The surface this antibody Fv covers is a patch of helices, loops and strands on a Pseudomonas DNA-binding protein, where acidic and basic side chains mingle with hydrophobic ones. All structures and binding outcomes here are computed predictions, not measurements.

Target sequence: MSSTQANFVTHPSKNGRDAHNLSSLMERLTTLISRDLARMDNDADIQSLASLTDDQLLLEVISKSATLRSAMDERQLKKELRRAKAKQEFYEDLKEFGGTVKAKDAAVLLNATRQTVNNHIKNGKLIGIKDGTDYLIPAFQFLETGKVNHLEEILGLMSKCAPITQCSFFMASMVDEGKPYEARISVLRRGPTQQELDYIKRDAKLLLSHTAS

Starting binder: VH: EVQLQESGPSLVKPSQTLSLTCSVTGDSVKDNYWSWIRKFPGNKLEYMGYILPNGVTYYHPSLKSRISITRDTSKNQHYLQLSSVTTEDTATYYCANGDLEYWGEGTLVTVSA VL: DIVLTQSPATLSVTPGDSVSLSCRASQSVGSDLHWYQQKSHESPRLLIKYASQSMSGIPSRFSGSGSGTDFTLSINSVETEDFGMYFCQQDYDNPDTFGGGTKLEIK

This is the structural model for those sequences.
Amino acid sequence: MSSTQANFVTHPSKNGRDAHNLSSLMERLTTLISRDLARMDNDADIQSLASLTDDQLLLEVISKSATLRSAMDERQLKKELRRAKAKQEFYEDLKEFGGTVKAKDAAVLLNATRQTVNNHIKNGKLIGIKDGTDYLIPAFQFLETGKVNHLEEILGLMSKCAPITQCSFFMASMVDEGKPYEARISVLRRGPTQQELDYIKRDAKLLLSHTAS
Amino acid sequence: EVQLQESGPSLVKPSQTLSLTCSVTGDSVKDNYWSWIRKFPGNKLEYMGYILPNGVTYYHPSLKSRISITRDTSKNQHYLQLSSVTTEDTATYYCANGDLEYWGEGTLVTVSA
Amino acid sequence: DIVLTQSPATLSVTPGDSVSLSCRASQSVGSDLHWYQQKSHESPRLLIKYASQSMSGIPSRFSGSGSGTDFTLSINSVETEDFGMYFCQQDYDNPDTFGGGTKLEIK
């Protein structure tokens, strides 16, 4: 589980709107409406809308959009929304652990080439989250130079787990008597006790037995 | 909003060390990575190098023997040193953030005897 | 180093013309290709990131396209404030490199 502290405030708004936030919302709405209008079959439907007053146009566009959306599988939509939310939450958690770097920057941190970084990811020696044609590489894996101690060994114990699962394992807290105390990666970075290292390795092995990527 | 400002001498003699300061407001130097770029006469841009949040640096291979990028997080500044300059180092020097979205105003440095 | 070749070196146009500026990479950079405008006595201004993503506040007449090795910056209906230098830049692999630039000037 994420070790995210309860430091986040849910009451941000004095003075109402940020102009940037409003612009982003308008872009979202424009995109949604454009997509729905593009699903309309013919120019006659578009011309019919164009002849309406502004109030009628707004109401009719909303009504047609709702009709098109109601034809989508509700289960599929809920799945997509849960995926998007989980992805957002993961990257928010990752920010507290230093976020990600590009492959070229990881190459600098390893004193190596970009190709070496890609090979480490492919060989399970480094976590890389595929993003299009490139990798987003969690920064928590690096010290001043090189990798966090024990990282490669522990990744080897989780070699069949998906990258996001591997990240979540490292970001999750160690537990002492049922109470979380410190993220596994933070323990590894500060220098774990042998007992702490043994528990991390044991938990990594157990994760493999319960997951398939 | 992030703002960057270069400062330093406008004239440097050959064989000396060019030293420039970038002052940052609106962001913390320790939380981001910061770049130096120069523009030669004739509008040629060269990326010189950067410093990562953990202090690790990258330098353009052609400059690696002469360049140093450092920072002082307490002053919210980062620095460029380029040693053994020649007239070919005459350029406008810019500091920027790592994504090159925010640039300083630039400072012209002339290397002349 | 990844070499970025911009063409043409100079475009002379009348305000209202539409133009396309080319940037060709010596090897694939995926979509890690960015476009900058630099007017006289100003710092470079990021216009387009990741080949096609316009920065906030950039006029809609600017657009970018391409991937891999061939990239284009298009300006529909050039305005007088658009004259100046245009650079492409890649950050796919170190060192970052810039193209030689295209000067957009009034005919």
């Amino acid at each position: 589980m994420s070790s995210t502290q309860a430091n986040f405030v849910t009451h941000p708004s004095k003075n109402g709107r940020d102009a940037h936030n409003l612009s982003s919302l308008m872009e979202r709405l424009t995109t949604l409406i454009s997509r729905d209008l593009a699903r309309m079959d013919n120019d006659a439907d578009i011309q019919s809308l164009a002849s309406l007053t502004d109030d009628q146009l707004l109401l009719e566009v909303i009504s047609k959009s709702a009709t098109l959306r109601s034809a989508m599988d509700e289960r599929q939509l809920k799945k997509e929304l849960r995926r998007a939310k989980a992805k957002q939450e993961f990257y928010e958690d990752l920010k507290e652990f230093g976020g990600t770097v590009k492959a070229k920057d990881a190459a600098v941190l390893l004193n190596a080439t970009r190709q070496t970084v890609n090979n480490h990811i492919k060989n399970g020696k480094l976590i890389g989250i595929k993003d299009g044609t490139d990798y987003l590489i969690p920064a928590f894996q690096f010290l001043e130079t090189g990798k966090v101690n024990h990282l490669e060994e522990i990744l080897g114990l989780m070699s069949k787990c998906a990258p996001i699962t591997q990240c979540s394992f490292f970001m999750a807290s160690m537990v002492d008597e049922g109470k979380p105390y410190e993220a596994r990666i933070s323990v590894l970075r500060r220098g774990p006790t042998q007992q702490e290292l043994d528990y991390i390795k044991r938990d990594a092995k157990l994760l493999l037995s319960h997951t398939a990527s | 909003e992030v703002q960057l400002q270069e400062s330093g001498p406008s004239l440097v003699k050959p064989s000396q060390t060019l030293s420039l300061t970038c002052s940052v407001t609106g962001d913390s130097v320790k939380d981001n990575y910061w770049s130096w770029i120069r523009k030669f006469p004739g509008n040629k841009l060269e990326y010189m190098g950067y410093i990562l949040p953990n202090g690790v640096t990258y330098y353009h291979p052609s400059l690696k023997s002469r360049i140093s990028i450092t920072r002082d997080t307490s002053k919210n500044q980062h620095y460029l040193q380029l040693s053994s300059v020649t007239t070919e180092d005459t350029a406008t020097y810019y500091c920027a953030n790592g994504d090159l979205e925010y640039w300083g105003e630039g400072t012209l440095v002339t290397v002349s005897a | 180093d990844i070499v970025l070749t911009q063409s043409p070196a100079t475009l002379s146009v009348t305000p209202g013309d539409s133009v396309s500026l080319s940037c060709r990479a010596s090897q694939s950079v995926g979509s890690d290709l960015h476009w900058y405008q630099q007017k006289s006595h100003e710092s470079p201004r990021l216009l387009i990131k990741y080949a096609s993503q316009s920065m906030s506040g950039i006029p809609s007449r600017f657009s970018g396209s391409g991937s891999g090795t061939d990239f284009t910056l298009s300006i529909n209906s050039v305005e007088t404030e658009d004259f100046g230098m245009y650079f492409c830049q890649q950050d796919y692999d170190n060192p970052d490199t810039f193209g030689g630039g295209t000067k957009l000037e009034i005919k």

Numbering is sequential along each chain, and binder residues are marked VH or VL. Each mutant is made from and compared with the baseline, the best design so far.

Problem: VH Tyr50, in CDR-H2, hydrogen-bonds to target Asp105. Is VH p.Tyr50Phe deleterious to binding?

Solution: Yes, it is predicted to be deleterious, and no reliable pose emerges. Phenylalanine keeps the ring but lacks the hydroxyl, suggesting that the hydrogen bond matters.

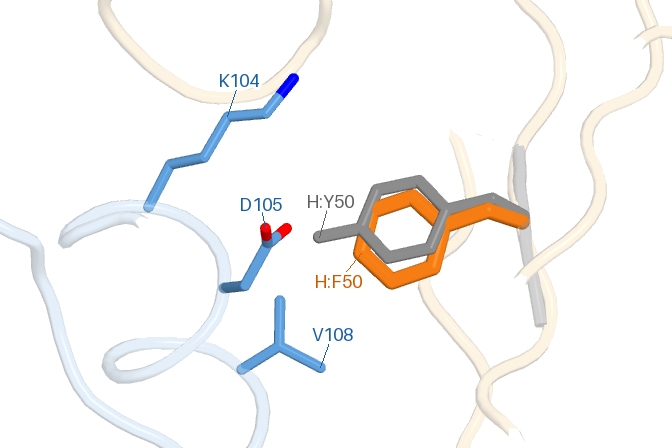
VH p.Tyr50Phe overlaid on the baseline pose near target Lys104, Asp105 and Val108, with the old side chain gray, the new one orange and target residues blue. Here and below, any dashes link polar atoms that lie close in one sampled model; the text follows the consensus of the predictions, so the two can differ.

Problem: State how VH p.Tyr50Ile, at the same partner of target Asp105, alters the interaction.

Solution: The predicted interaction is diminished, again without a dependable pose. Neither replacement can donate a side-chain hydrogen bond, so hydrophobic bulk alone seems insufficient. The starting design remains the baseline.

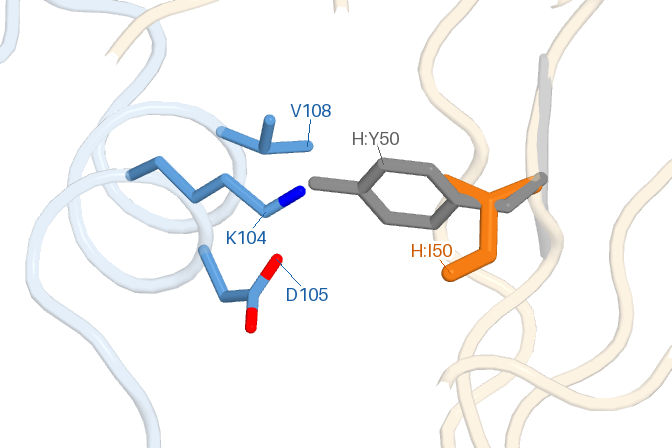
VH p.Tyr50Ile overlaid near target Lys104, Asp105 and Val108.

Problem: VH Asp99, in CDR-H3, makes no consistent target contact. Predict the outcome of VH p.Asp99Tyr on complex formation.

Solution: Complex formation is predicted to be favoured, and this mutant becomes the baseline. The pose shifts and the tyrosine packs against target Lys102. Its ring probably offers a broad surface for the lysine's long aliphatic stem.

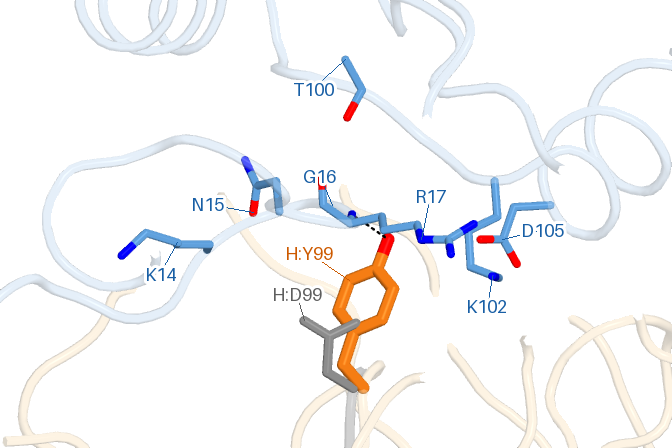
VH p.Asp99Tyr with target residues including Thr100, Lys102 and Asp105.

Problem: VL Tyr50, in CDR-L2, only grazes target Lys102. Is VL p.Tyr50Asn deleterious to binding?

Solution: Yes, the prediction is unfavourable, so tyrosine stays. The pose moves and the asparagine finds no lasting contact. The larger ring may help seat the binder, though so light a contact explains little.

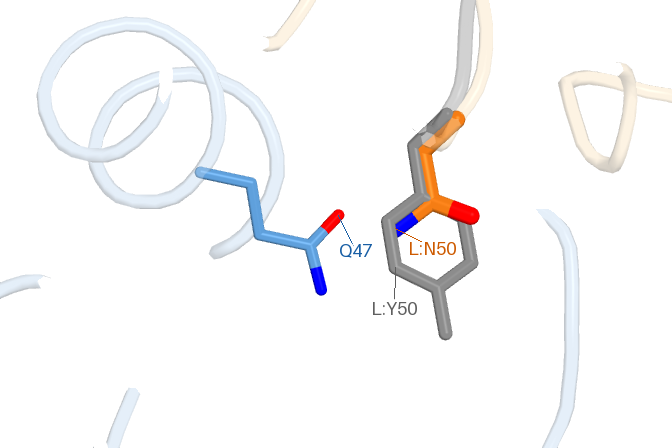
VL p.Tyr50Asn with target Gln47.

Problem: VL Asp32, in CDR-L1, forms a salt bridge with target Lys102 but lies near the like charge of target Asp134. State how VL p.Asp32Asn alters the interaction.

Solution: The modelled interaction is enhanced, giving a new baseline. Asparagine hydrogen-bonds to target Asp134, and replacing repulsion with this bond apparently outweighs the lost salt bridge. As the pose shifts, VH Tyr33 and Gly98 gain hydrogen bonds to target Lys102 and VH Pro53 meets target Gly98, while some contacts with target Val108 and Arg114 lapse.

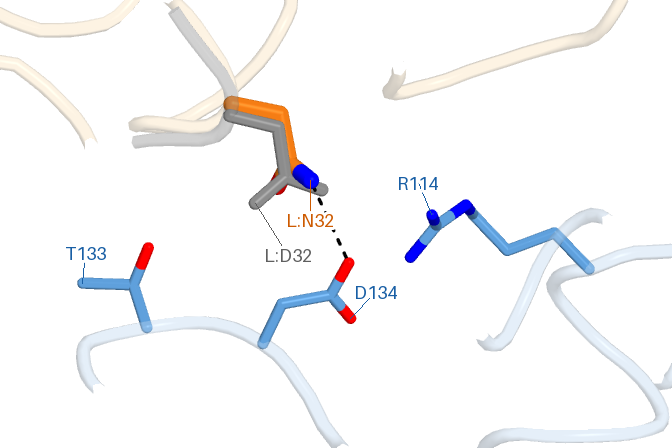
VL p.Asp32Asn with target Arg114, Thr133 and Asp134.

Problem: VH Tyr99 now hydrogen-bonds to target Thr100 and packs against target Val101, Lys102 and Leu136, while VL Tyr50 rests on target Asp134. Predict the outcome of VH p.Tyr99Lys with VL p.Tyr50Trp.

Solution: Complex formation is predicted to be strongly disfavoured. Neither new residue holds a contact, and in the shifted pose VH Tyr33 loses target Val101 and Lys102. A lysine may be repelled by target Lys102, and tryptophan may fit poorly, but their effects cannot be separated.

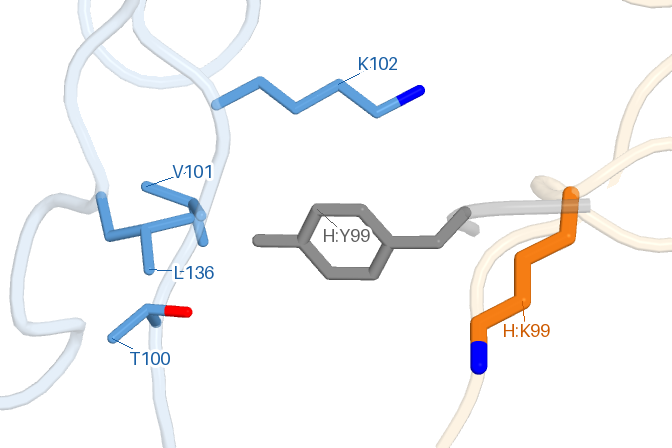
VH p.Tyr99Lys with target Thr100, Val101, Lys102 and Leu136.

Problem: VL Lys49, a framework residue, just brushes target Asp131. Is VL p.Lys49Asn deleterious to binding?

Solution: Yes, severely so in the prediction. The pose shifts, asparagine lies against target Arg17, and the VH domain loses contacts with target Gly98, Lys102 and Asp105. The positive charge may complement nearby target aspartates, but the faint original contact does not account for so large an effect.

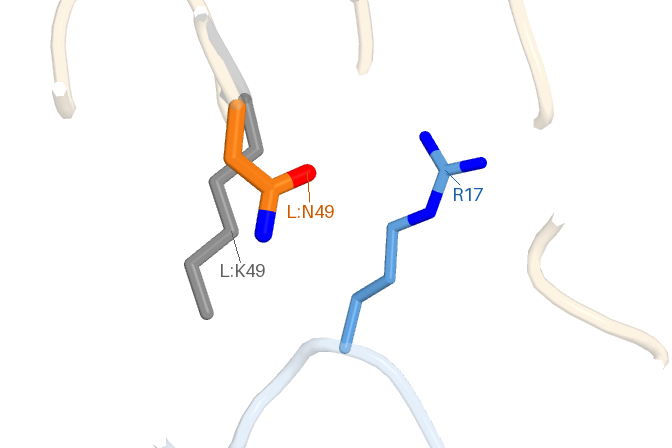
VL p.Lys49Asn with target Arg17.

Problem: VL Tyr50 packs against target Asp134, and VL Asp96, in CDR-L3, forms a salt bridge with target Lys104. State how VL p.Tyr50Lys with VL p.Asp96Lys alters the interaction.

Solution: The computed interaction is greatly diminished, and no trustworthy pose is found. The charge reversal would set lysine against target Lys104, a plausible cause, although losing the tyrosine may also contribute.

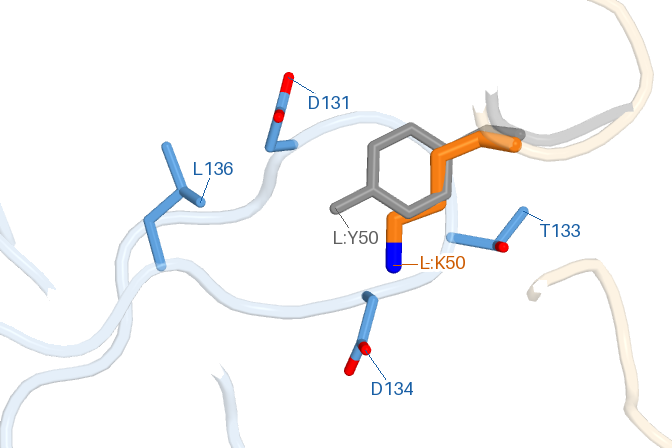
VL p.Tyr50Lys overlaid near target Asp131, Thr133, Asp134 and Leu136.

Problem: VH Tyr33, in CDR-H1, packs against target Val101 and Asp105 and hydrogen-bonds to Asp105 and the Lys102 backbone. Predict the outcome of VH p.Tyr33Gln.

Solution: Complex formation is predicted to be disfavoured. Glutamine scarcely reaches target Asp105, and the contacts of VH Pro53, VH Gly98 and VL Tyr50 fall away. A flexible amide seems unable to replace a ring that both packs and positions a hydroxyl.

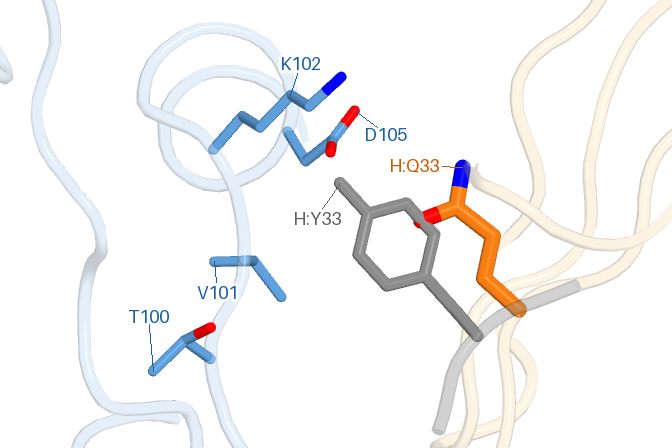
VH p.Tyr33Gln with target Thr100, Val101, Lys102 and Asp105.

Problem: VL Asn94, in CDR-L3, hydrogen-bonds to target Lys104 and Asp105 and packs against the lysine. Is VL p.Asn94Asp deleterious to binding?

Solution: Yes, it is predicted to be highly deleterious. The binder adopts a different pose, where the aspartate makes a salt bridge and a hydrogen bond with target Arg114. An amide can serve both of the original, oppositely charged partners, whereas a carboxylate probably repels target Asp105.

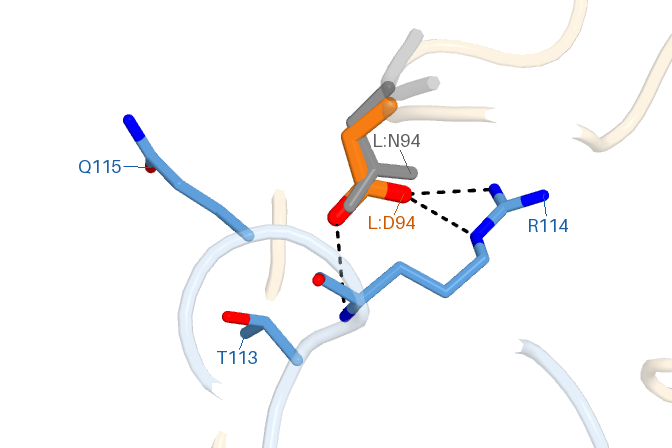
VL p.Asn94Asp with target Thr113, Arg114 and Gln115.

Problem: VL Tyr92, in CDR-L3, packs against target Arg114 and hydrogen-bonds to it through its own backbone. State how VL p.Tyr92Gly alters the interaction.

Solution: The predicted interaction is sharply diminished, and the binder cannot be placed with confidence. Glycine removes the packing surface and may loosen the loop that presents the backbone bond. The baseline still carries only VH p.Asp99Tyr and VL p.Asp32Asn.

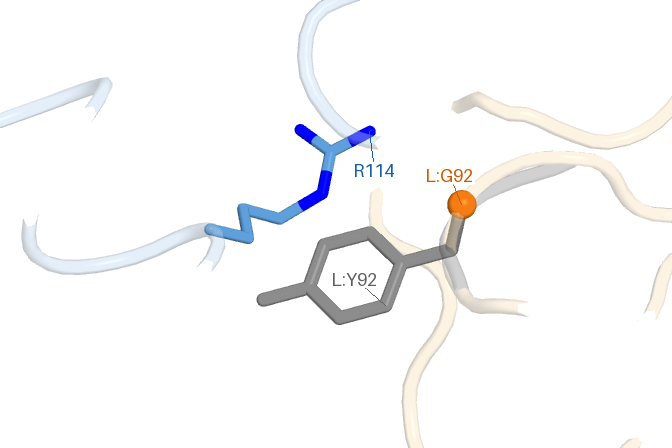
VL p.Tyr92Gly overlaid near target Arg114.

Problem: In CDR-H2, VH Pro53 rests on target Gly98, and VH Asn54 hydrogen-bonds to the backbone of target Leu143. Predict the outcome of VH p.Pro53Gln with VH p.Asn54Thr.

Solution: Complex formation is predicted to be favoured, and both substitutions join the baseline. Glutamine hydrogen-bonds to the backbone of target Gly98 and Thr100 and packs against target Ala139. Threonine nestles against target Leu109, Phe142 and Leu143. An amide plausibly suits the exposed backbone, and a methyl group the hydrophobic patch, but neither can be credited alone.

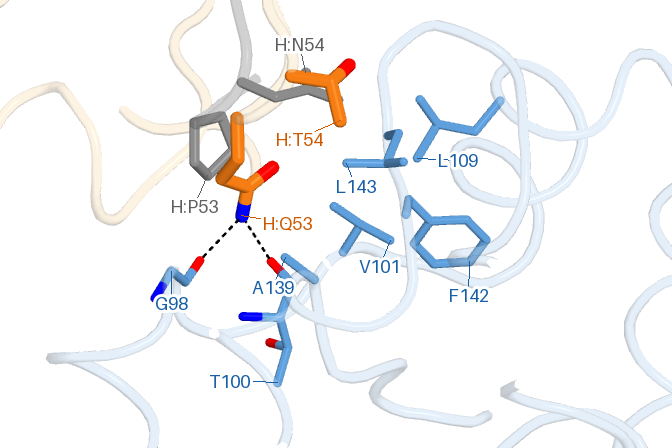
VH p.Pro53Gln and p.Asn54Thr with target Gly98, Thr100, Leu109, Ala139, Phe142 and Leu143.

Problem: In CDR-H1, VH Asp31 packs against target Lys95, and VH Tyr33 engages target Val101, Lys102 and Asp105. Is VH p.Asp31Arg with VH p.Tyr33Ile deleterious to binding?

Solution: Yes, the pair is predicted to be markedly deleterious. The pose shifts and arginine forms a salt bridge with target Glu96, but isoleucine only skims target Thr100, Val101 and Asp105. Losing the tyrosine probably hurts, as it did with glutamine, while the arginine's own effect is unknown.

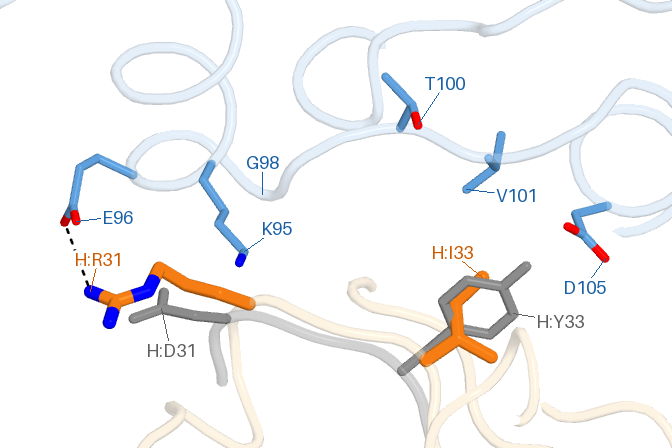
VH p.Asp31Arg and p.Tyr33Ile with target Lys95, Glu96, Val101 and Asp105.

Problem: VH Tyr33 hydrogen-bonds to target Lys102 and Asp105 alongside its packing, and VL Tyr50 lies against target Asp134. State how VH p.Tyr33Phe with VL p.Tyr50Pro alters the interaction.

Solution: The modelled interaction is diminished. In a shifted pose, phenylalanine still packs against target Val101 and Asp105 but makes neither hydrogen bond, and proline has no stable contact. The missing hydroxyl, the missing VL ring, or both could be responsible.

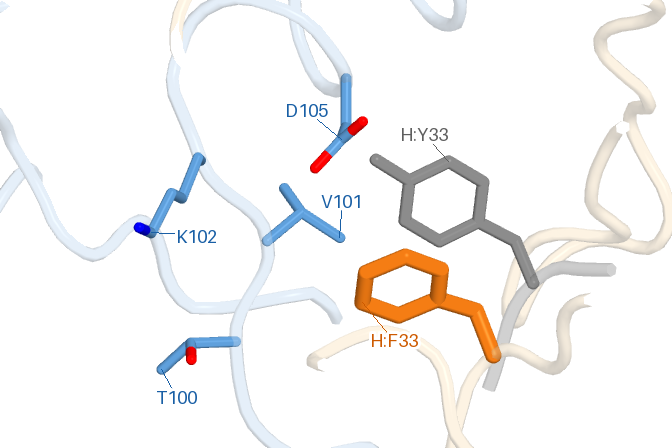
VH p.Tyr33Phe with target Thr100, Val101, Lys102 and Asp105.

The best design overall carries VH p.Pro53Gln, p.Asn54Thr and p.Asp99Tyr with VL p.Asp32Asn. It is predicted to bind far better than the starting design, through a confidently modelled interface.

Final binder: VH: EVQLQESGPSLVKPSQTLSLTCSVTGDSVKDNYWSWIRKFPGNKLEYMGYILQTGVTYYHPSLKSRISITRDTSKNQHYLQLSSVTTEDTATYYCANGYLEYWGEGTLVTVSA VL: DIVLTQSPATLSVTPGDSVSLSCRASQSVGSNLHWYQQKSHESPRLLIKYASQSMSGIPSRFSGSGSGTDFTLSINSVETEDFGMYFCQQDYDNPDTFGGGTKLEIK

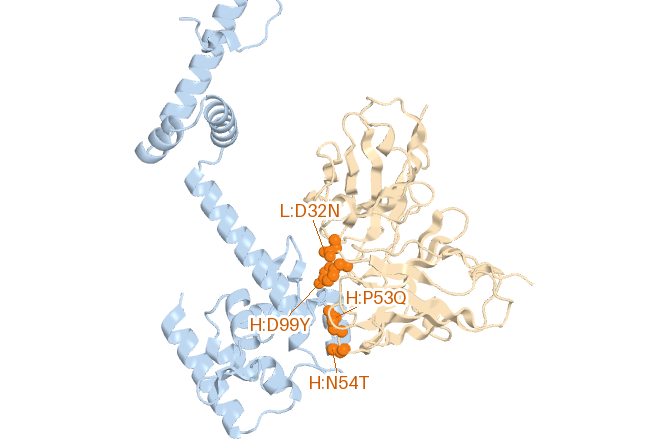
The final complex, with the target pale blue, the binder pale orange and side chains that differ from the start as orange spheres.

For this target, the predictions favour tyrosines at VH 33 and 50 to hydrogen-bond with target Asp105, and another at VH 99 to cover target Thr100 to Lys102 and Leu136. They favour VH Gln53 and Thr54 together, facing exposed backbone and a hydrophobic patch. Neutral amides suit VL 32 and 94, beside target Asp134 and Asp105. The best design also keeps VL Asp91 and Asp96 paired with target Lys102 and Lys104, VL Tyr92 against target Arg114, and VL Lys49 and Tyr50 near target Asp131 and Asp134. The predictions argue against stripping rings or hydroxyls from the interface tyrosines, placing like charges together, and accepting a new salt bridge at the expense of established hydrogen bonds and packing.